The target is a DUF3291 domain-containing protein: MTFISVTRLRLRSIRHLPGFAWFAVRSRNQASGAAGFRGGAVLADRRWTFWTVTAWDNRDSMRDYMTTGPHRSVMPRLAAWCDEASIVHWDQAHAELPTWAEADRRMRTEGRPSKVHRPGEHHAALSFPPPRETGAAPIMPAGRAKA

The starting design is a helical minibinder of 67 residues: MSIFELAFEFLSEVLKEQDADYEELLEVFRAIAKDKEMAEEFKKFFKTNKSEFSEKFQRAFKEVLKN

Computed backbone of the complex, before any changes:
Amino acid sequence: MTFISVTRLRLRSIRHLPGFAWFAVRSRNQASGAAGFRGGAVLADRRWTFWTVTAWDNRDSMRDYMTTGPHRSVMPRLAAWCDEASIVHWDQAHAELPTWAEADRRMRTEGRPSKVHRPGEHHAALSFPPPRETGAAPIMPAGRAKA
Amino acid sequence: MSIFELAFEFLSEVLKEQDADYEELLEVFRAIAKDKEMAEEFKKFFKTNKSEFSEKFQRAFKEVLKN
Repeated sequence: MTFISVTRLRLRSIRHLPGFAWFAVRSRNQASGAAGFRGGAVLADRRWTFWTVTAWDNRDSMRDYMTTGPHRSVMPRLAAWCDEASIVHWDQAHAELPTWAEADRRMRTEGRPSKVHRPGEHHAALSFPPPRETGAAPIMPAGRAKA
Repeated sequence: MSIFELAFEFLSEVLKEQDADYEELLEVFRAIAKDKEMAEEFKKFFKTNKSEFSEKFQRAFKEVLKN
């Protein structure tokens, strides 16, 4: 089994992009070194929106990543930076990362909005437009990227 | 690469891919300028990678961060 986590974050203003970039790099580096991490990808979508997919050995590995280190430290700031934030998780029998279309479908049907201070129009109902399907950057587990 | 270099690489690629306009670039660079350490590191990043940036990007940088 592979545990999949998808997050979608839309910045309410481009002014938060530098701080978000700092968070994104530190969180990516944290994930790459995390126990049970199997890989992932980040998609920079239109309107300063970022989709992140990560694959894990199990739910506990993903939860440990989310609740420690750089990722834990930035969580309060994400509520201030974003006007849309949502998350979805599932188990799947195969090891392949979902397509962005699948991630979007899962987010809309099974996902839930996260806390944000100033929610945008599409936040609560997860009624945002679908993501672009190209332009993603991979996140590799440390020590596996050599070849 | 330092965390700053990786973050600025990410930032610059997003700005390029989404074709940020001049006013958007000014807004981003003004946000960078408010953090003294980030501003100093961004100036170093800009100098090292200047040829990678559009004329619009360079103009906005000079208006806000003067290098």

The target offers a largely hydrophobic helical surface running from Ile14 through Pro18 and Ala21 to Trp22 and Val25. Beside it lie a strand and loop region spanning Val42 to Phe50, and another loop carrying Arg132. The binder lays its first helix across this site, while its second covers target Ile14, Arg15 and Pro18.

All structures and outcomes here come from computation, not from laboratory measurement. Each variant is built on and compared with the reference, the best design so far, and its mutations are kept only if it becomes the new reference.

## Positions 24 and 32

What happens when the second helix takes E24V and I32V? Predicted affinity decreases sharply. Binder Val24 keeps the glutamate's contact with target Ile14 and adds Trp48, while binder Val32 still meets target Pro18. Elsewhere, hydrogen bonds to target Ser13 and the Trp48 backbone disappear. Valine suits helices relatively poorly, so the pair may shift how the binder sits.

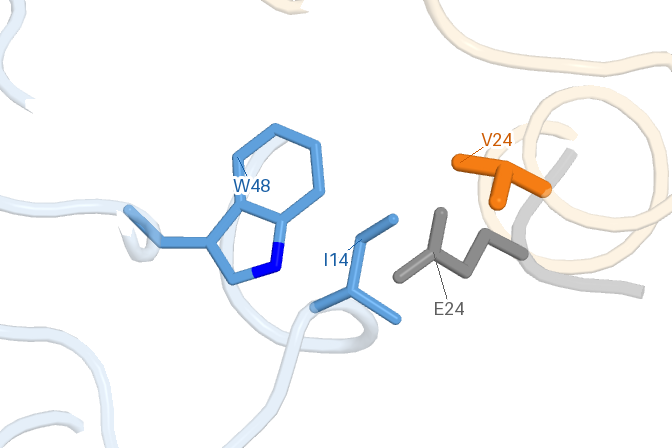
E24V beside target Ile14 and Trp48, with the old side chain gray, the new one orange and target residues blue. Here and below, any dashes link polar atoms that lie close in one sampled model; the description keeps to bonds found in a majority of the models.

## Positions 4, 12, 15 and 18

How does the first helix respond to F4Y, S12W, L15F and Q18N? The variant is a much poorer predicted binder. Binder Tyr4 and Asn18 preserve their predecessors' contacts, and Trp12, like the serine, finds no lasting partner. Binder Phe15 trades target Ile14 for Trp48, and binder Ala7 loses target Trp22. These modest shifts do not explain so large a drop.

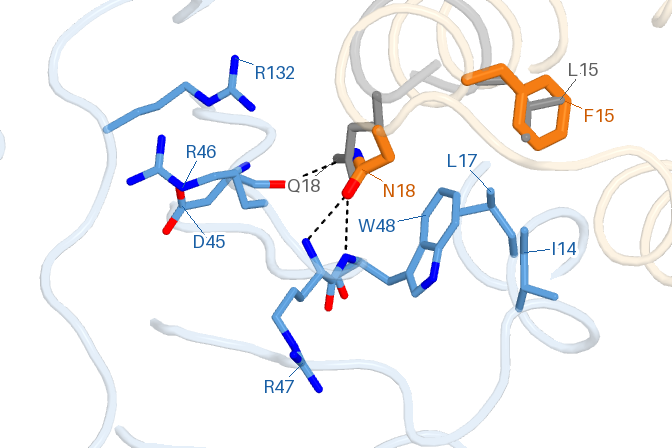
Q18N and L15F with target Ile14, Leu17 and Asp45 through Trp48.

## Positions 6 and 27

Do L6F and E27L help or hurt? Together they are predicted to diminish binding. Binder Phe6 rests on target Val25 just as leucine does. Binder Leu27 stays against target Ile14 and Arg15 but cannot form the glutamate's hydrogen bond to Ser13 or salt bridge to Arg15. The cost may lie in surrendering polar contacts for nothing new.

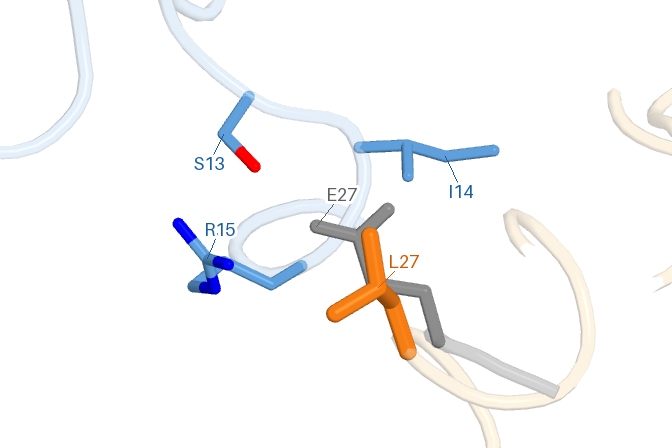
E27L beside target Ser13, Ile14 and Arg15.

## Positions 4, 10, 27 and 32

What follows from F4K, F10Y, E27K and I32S? The set is strongly disfavored by the calculation. Binder Lys27 puts a positive charge beside target Arg15, and binder Tyr10 loses target Phe20. Binder Lys4 and Ser32 still reach target Trp22 and Pro18, respectively, but offer these rings less hydrophobic surface. Any of these could contribute.

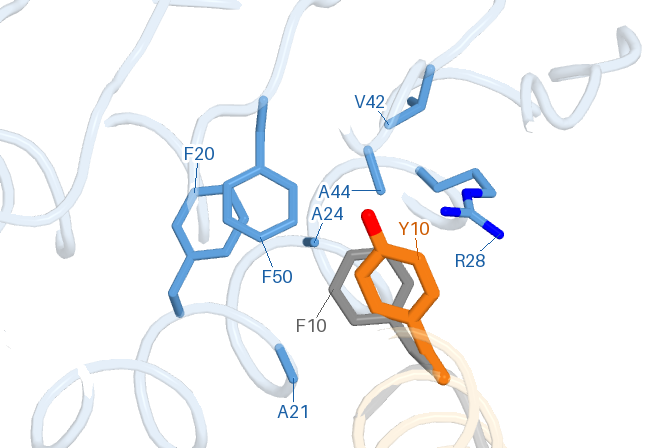
F10Y among target Phe20, Ala21, Ala24 and Phe50.

## Positions 6, 7, 10 and 38

How do L6Q, A7G, F10Y and M38L fare? They underperform badly in silico. Binder Gln6 gains a hydrogen bond to target Asn29, and Leu38, on the binder's third helix, reaches target Trp22. However, binder Gly7 only grazes target Ala21 and Trp22, and binder Tyr10 loses target Phe20 and Phe50. A flexible glycine and a hydroxyl in a hydrophobic pocket plausibly outweigh the gains.

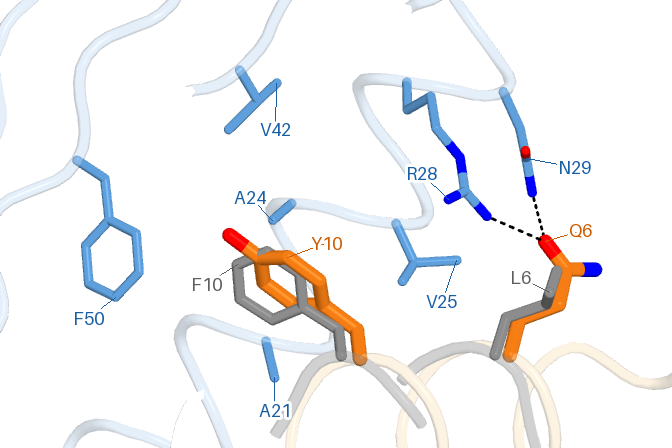
F10Y and L6Q with target Ala21, Ala24, Val25, Asn29 and Phe50.

## Positions 4, 10, 11 and 31

What about F4L, F10Y, L11A and A31L? Predicted affinity decreases steeply. The binder cannot be placed reliably, so its new contacts are unknown. In the reference, binder Phe4, Phe10 and Leu11 cover the target helix from Leu17 to Ala24, and shrinking or polarizing them may undermine that hydrophobic face.

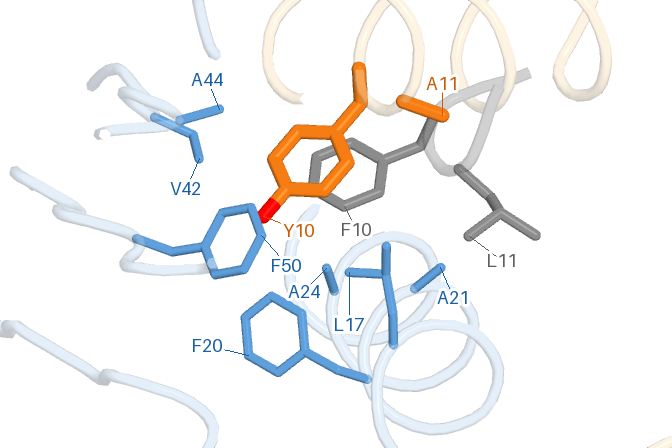
F10Y and L11A, laid onto the reference pose, near target Leu17, Phe20, Ala21 and Phe50.

## Positions 20 and 27

Where do A20P and E27Y lead? They give a far poorer predicted binder. Pro20, in the binder's loop, touches target Ile14, whereas alanine brushes Trp48. Binder Tyr27 still leans on target Arg15 but loses the salt bridge, along with target Ser13 and Ile14. Binder Ala31 also leaves target Arg15, suggesting a loosened second helix.

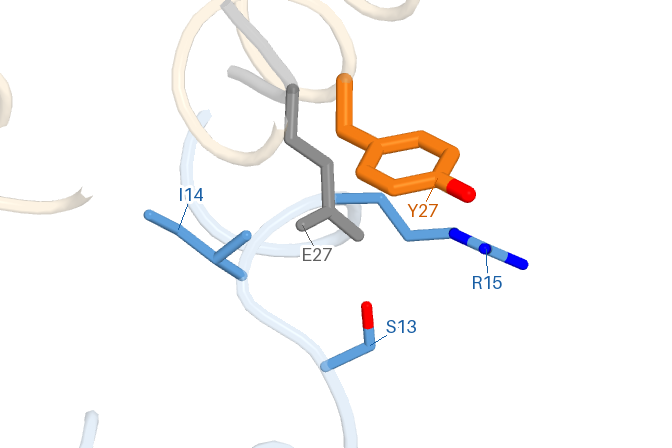
E27Y next to target Ser13, Ile14 and Arg15.

## Positions 7 and 20

What do A7K and A20L do? They are predicted to diminish binding greatly. Binder Lys7 gives up target Ala21 for Val25, and binder Leu20 meets target Ile14. Despite some new contacts nearby, binder Ile3, Leu6 and Phe10 lose target Trp22, Val25 and Phe20, respectively. Lysine probably needs more room than the alanine's niche allows.

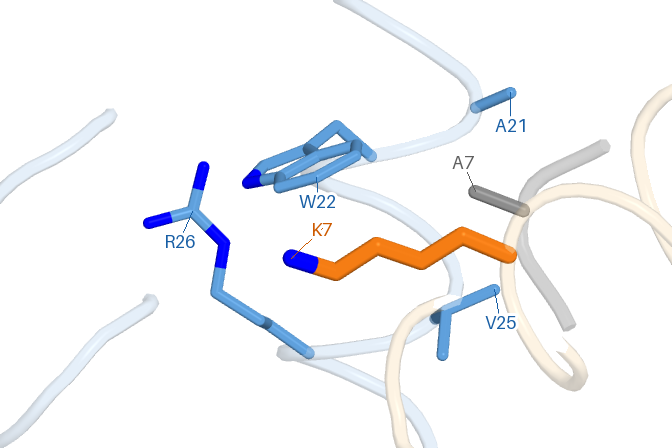
A7K facing target Ala21, Trp22, Val25 and Arg26.

## Positions 7 and 11

How does the pair A7I and L11Q compare? It is heavily disfavored by the calculation, and no dependable pose emerges. Isoleucine may crowd target Ala21 and Trp22, while glutamine brings a polar amide to the spot where leucine covers target Leu17 and Pro18.

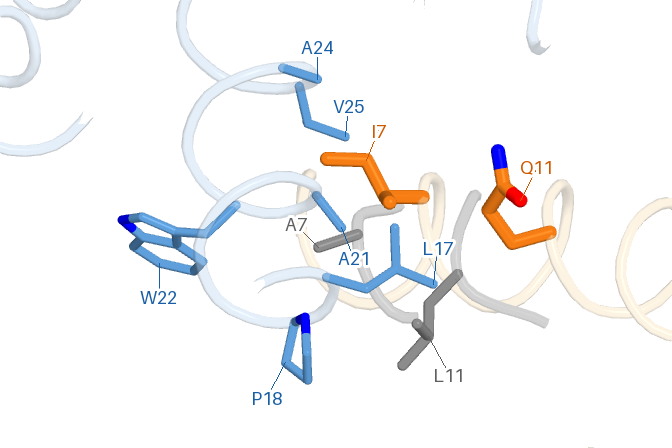
L11Q and A7I, laid onto the reference pose, near target Leu17, Pro18, Ala21 and Trp22.

## Positions 11, 14, 17 and 32

What comes of L11W, V14M, E17W and I32L? The variant underperforms by a wide margin in silico, and its placement is uncertain. Larger side chains at binder positions 11 and 14 may overfill the space around target Leu17. Binder Trp17 also cannot reproduce the glutamate's salt bridge to target Arg132.

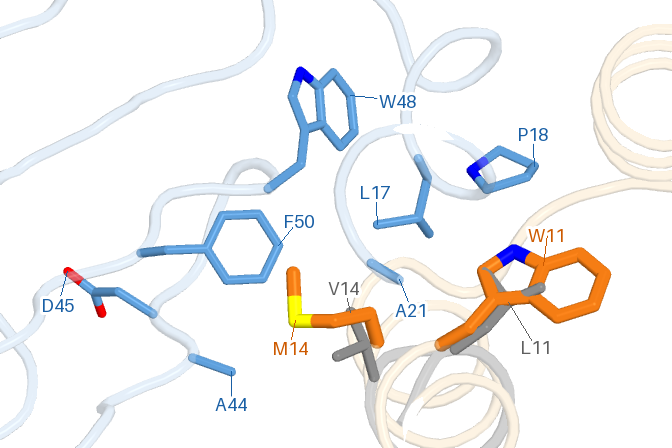
V14M and L11W with target Leu17, Pro18, Trp48 and Phe50.

## Positions 3, 4, 10 and 15

Which way do I3V, F4Q, F10L and L15F move the design? Predicted affinity decreases greatly. With no trustworthy pose, the cause is a guess. The binder loses the aromatic ring that meets target Trp22 and the one that sits among target Phe20, Ala24 and Phe50, which may leave both patches poorly covered.

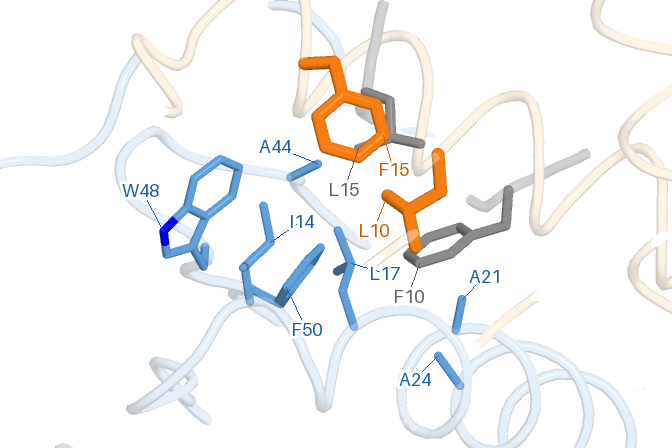
F10L and L15F with target Ile14, Leu17, Ala24, Trp48 and Phe50.

## Positions 17, 18, 28 and 31

What is the effect of E17Y, Q18R, V28Y and A31Y? This is a much poorer predicted binder, with no settled position on the target. Binder Arg18 lacks the side-chain amide suited to bonding the backbone of target Asp45, Arg47 and Trp48. Tyrosines at binder positions 28 and 31 may also be too bulky against target Ile14, Arg15 and Pro18.

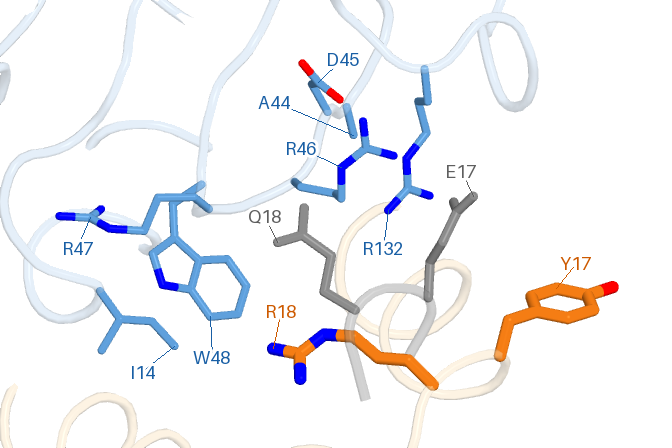
Q18R and E17Y, laid onto the reference pose, near target Ala44 through Trp48 and Arg132.

## Positions 4 and 7

How do F4Y and A7R perform together? The calculation strongly disfavors them. Binder Arg7 stretches across target Ala21, Trp22 and Val25, but binder Tyr4 no longer holds target Trp22, and binder Glu27 loses its salt bridge. As with lysine, a long side chain at position 7 seems to displace other contacts.

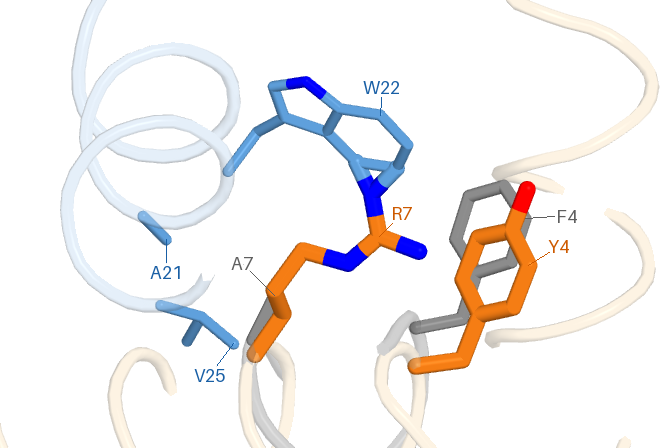
A7R and F4Y beside target Ala21, Trp22 and Val25.

## Positions 24 and 32 again

What if the mutations are E24S and I32M? They are predicted to diminish binding substantially. Binder Ser24 scarcely reaches target Ile14, while binder Met32 keeps target Pro18. As in the valine variant, binder Ala7 loses target Ala21, hinting that changes here disturb the first helix too.

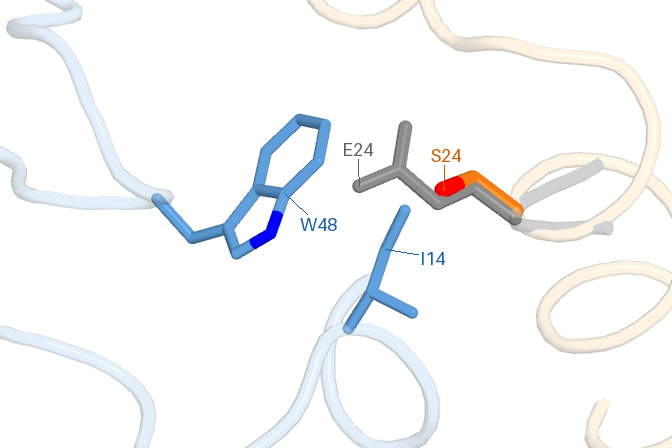
E24S near target Ile14 and Trp48.

## Positions 3 and 6

What results from I3L and L6Q? Predicted affinity increases, and this variant becomes the reference. Binder Leu3 keeps target Trp22 and trades Val25 for Arg26. Binder Gln6 still lies against target Val25, and its amide forms hydrogen bonds to Arg28 and Asn29.

Glutamine appears to suit this border between hydrophobic and polar surface, although its effect cannot be separated from that of I3L. In the earlier variant containing L6Q, the accompanying mutations may have masked any benefit.

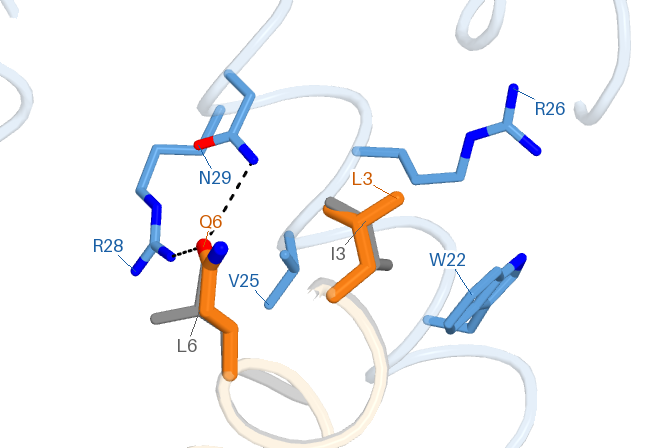
I3L and L6Q with target Trp22, Val25, Arg26, Arg28 and Asn29.

## Positions 14, 17, 18 and 27

What happens on adding V14A, E17R, Q18N and E27T? The variant outperforms the reference in silico and replaces it. In the outgoing reference, binder Glu17 only skims target Ala44 and Arg132. Its successor, Arg17, hydrogen bonds to the backbone of target Ala44 and Thr134, lies against Arg132 and Gly135, and bonds to Arg132 through its own backbone. These contacts may offset the nearness of like charges.

Binder Asn18 keeps the glutamine's backbone bonds and restores contact with target Arg46. Binder Ala14 releases target Trp48, which binder Ala20 now meets, and binder Phe10 gains target Val42. Binder Thr27 loses the bond to target Ser13 but retains Ile14 and Arg15. No single mutation can claim the gain.

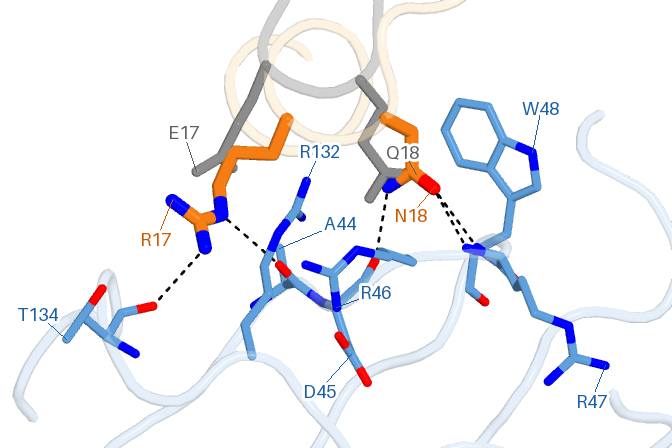
Q18N and E17R with target Ala44 through Trp48, Arg132 and Thr134.

## Positions 15, 17, 18 and 31

How do L15M, R17N, N18T and A31F affect this reference? Predicted affinity decreases sharply, so they are dropped. Binder Asn17 loses the bonds to the backbone of target Ala44 and Thr134, and binder Thr18 loses those to target Asp45, Arg47 and Trp48. Binder Met15 and Phe31 give up target Leu17 and Arg15, respectively. The broken hydrogen bond network is a likely cause.

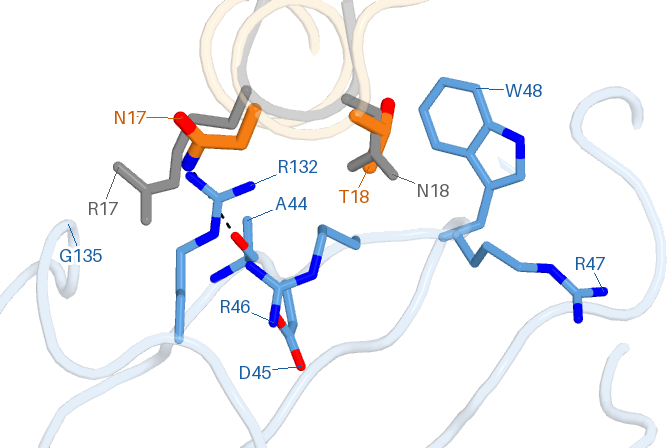
R17N and N18T with target Ala44 through Trp48, Arg132 and Gly135.

## What the predictions favor

The best design overall, a better predicted binder than the start with a confidently modelled interface, carries I3L, L6Q, V14A, E17R, Q18N and E27T: MSLFEQAFEFLSEALKRNDADYEELLTVFRAIAKDKEMAEEFKKFFKTNKSEFSEKFQRAFKEVLKN

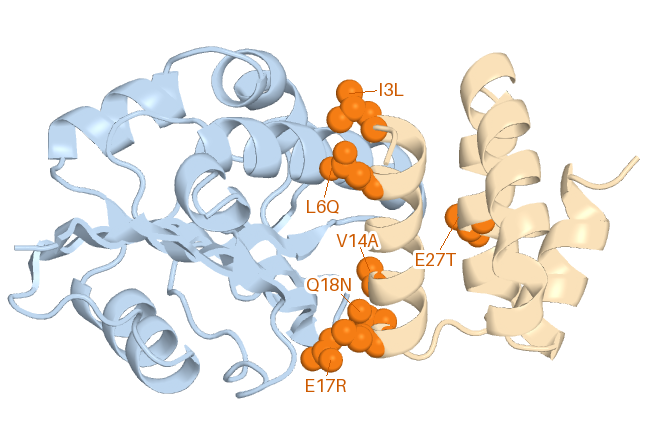
The final complex, with the target pale blue, the binder pale orange and side chains that differ from the start as orange spheres.

Because mutations always come in groups here, preferences at single positions are inferences. The predictions favor a hydrophobic face on the binder's first helix: Leu3 and Phe4 on target Trp22, Phe10 in the pocket by target Phe20 and Phe50, and Leu11 and Leu15 around target Leu17. Alanine suits binder positions 7 and 14. On the binder's second helix, Glu24, Thr27, Val28, Ala31 and Ile32 cover target Ile14, Arg15 and Pro18.

At the edges, the predictions favor hydrogen bonding: binder Gln6 to target Arg28 and Asn29, binder Arg17 to the backbone of target Ala44 and Thr134, and an amide at binder position 18 to the backbone of target Asp45, Arg47 and Trp48. They disfavor variants that replace binder Ala7, Phe10 or Leu11, remove the amide at position 18, enlarge Ala31, or place a lysine beside target Arg15.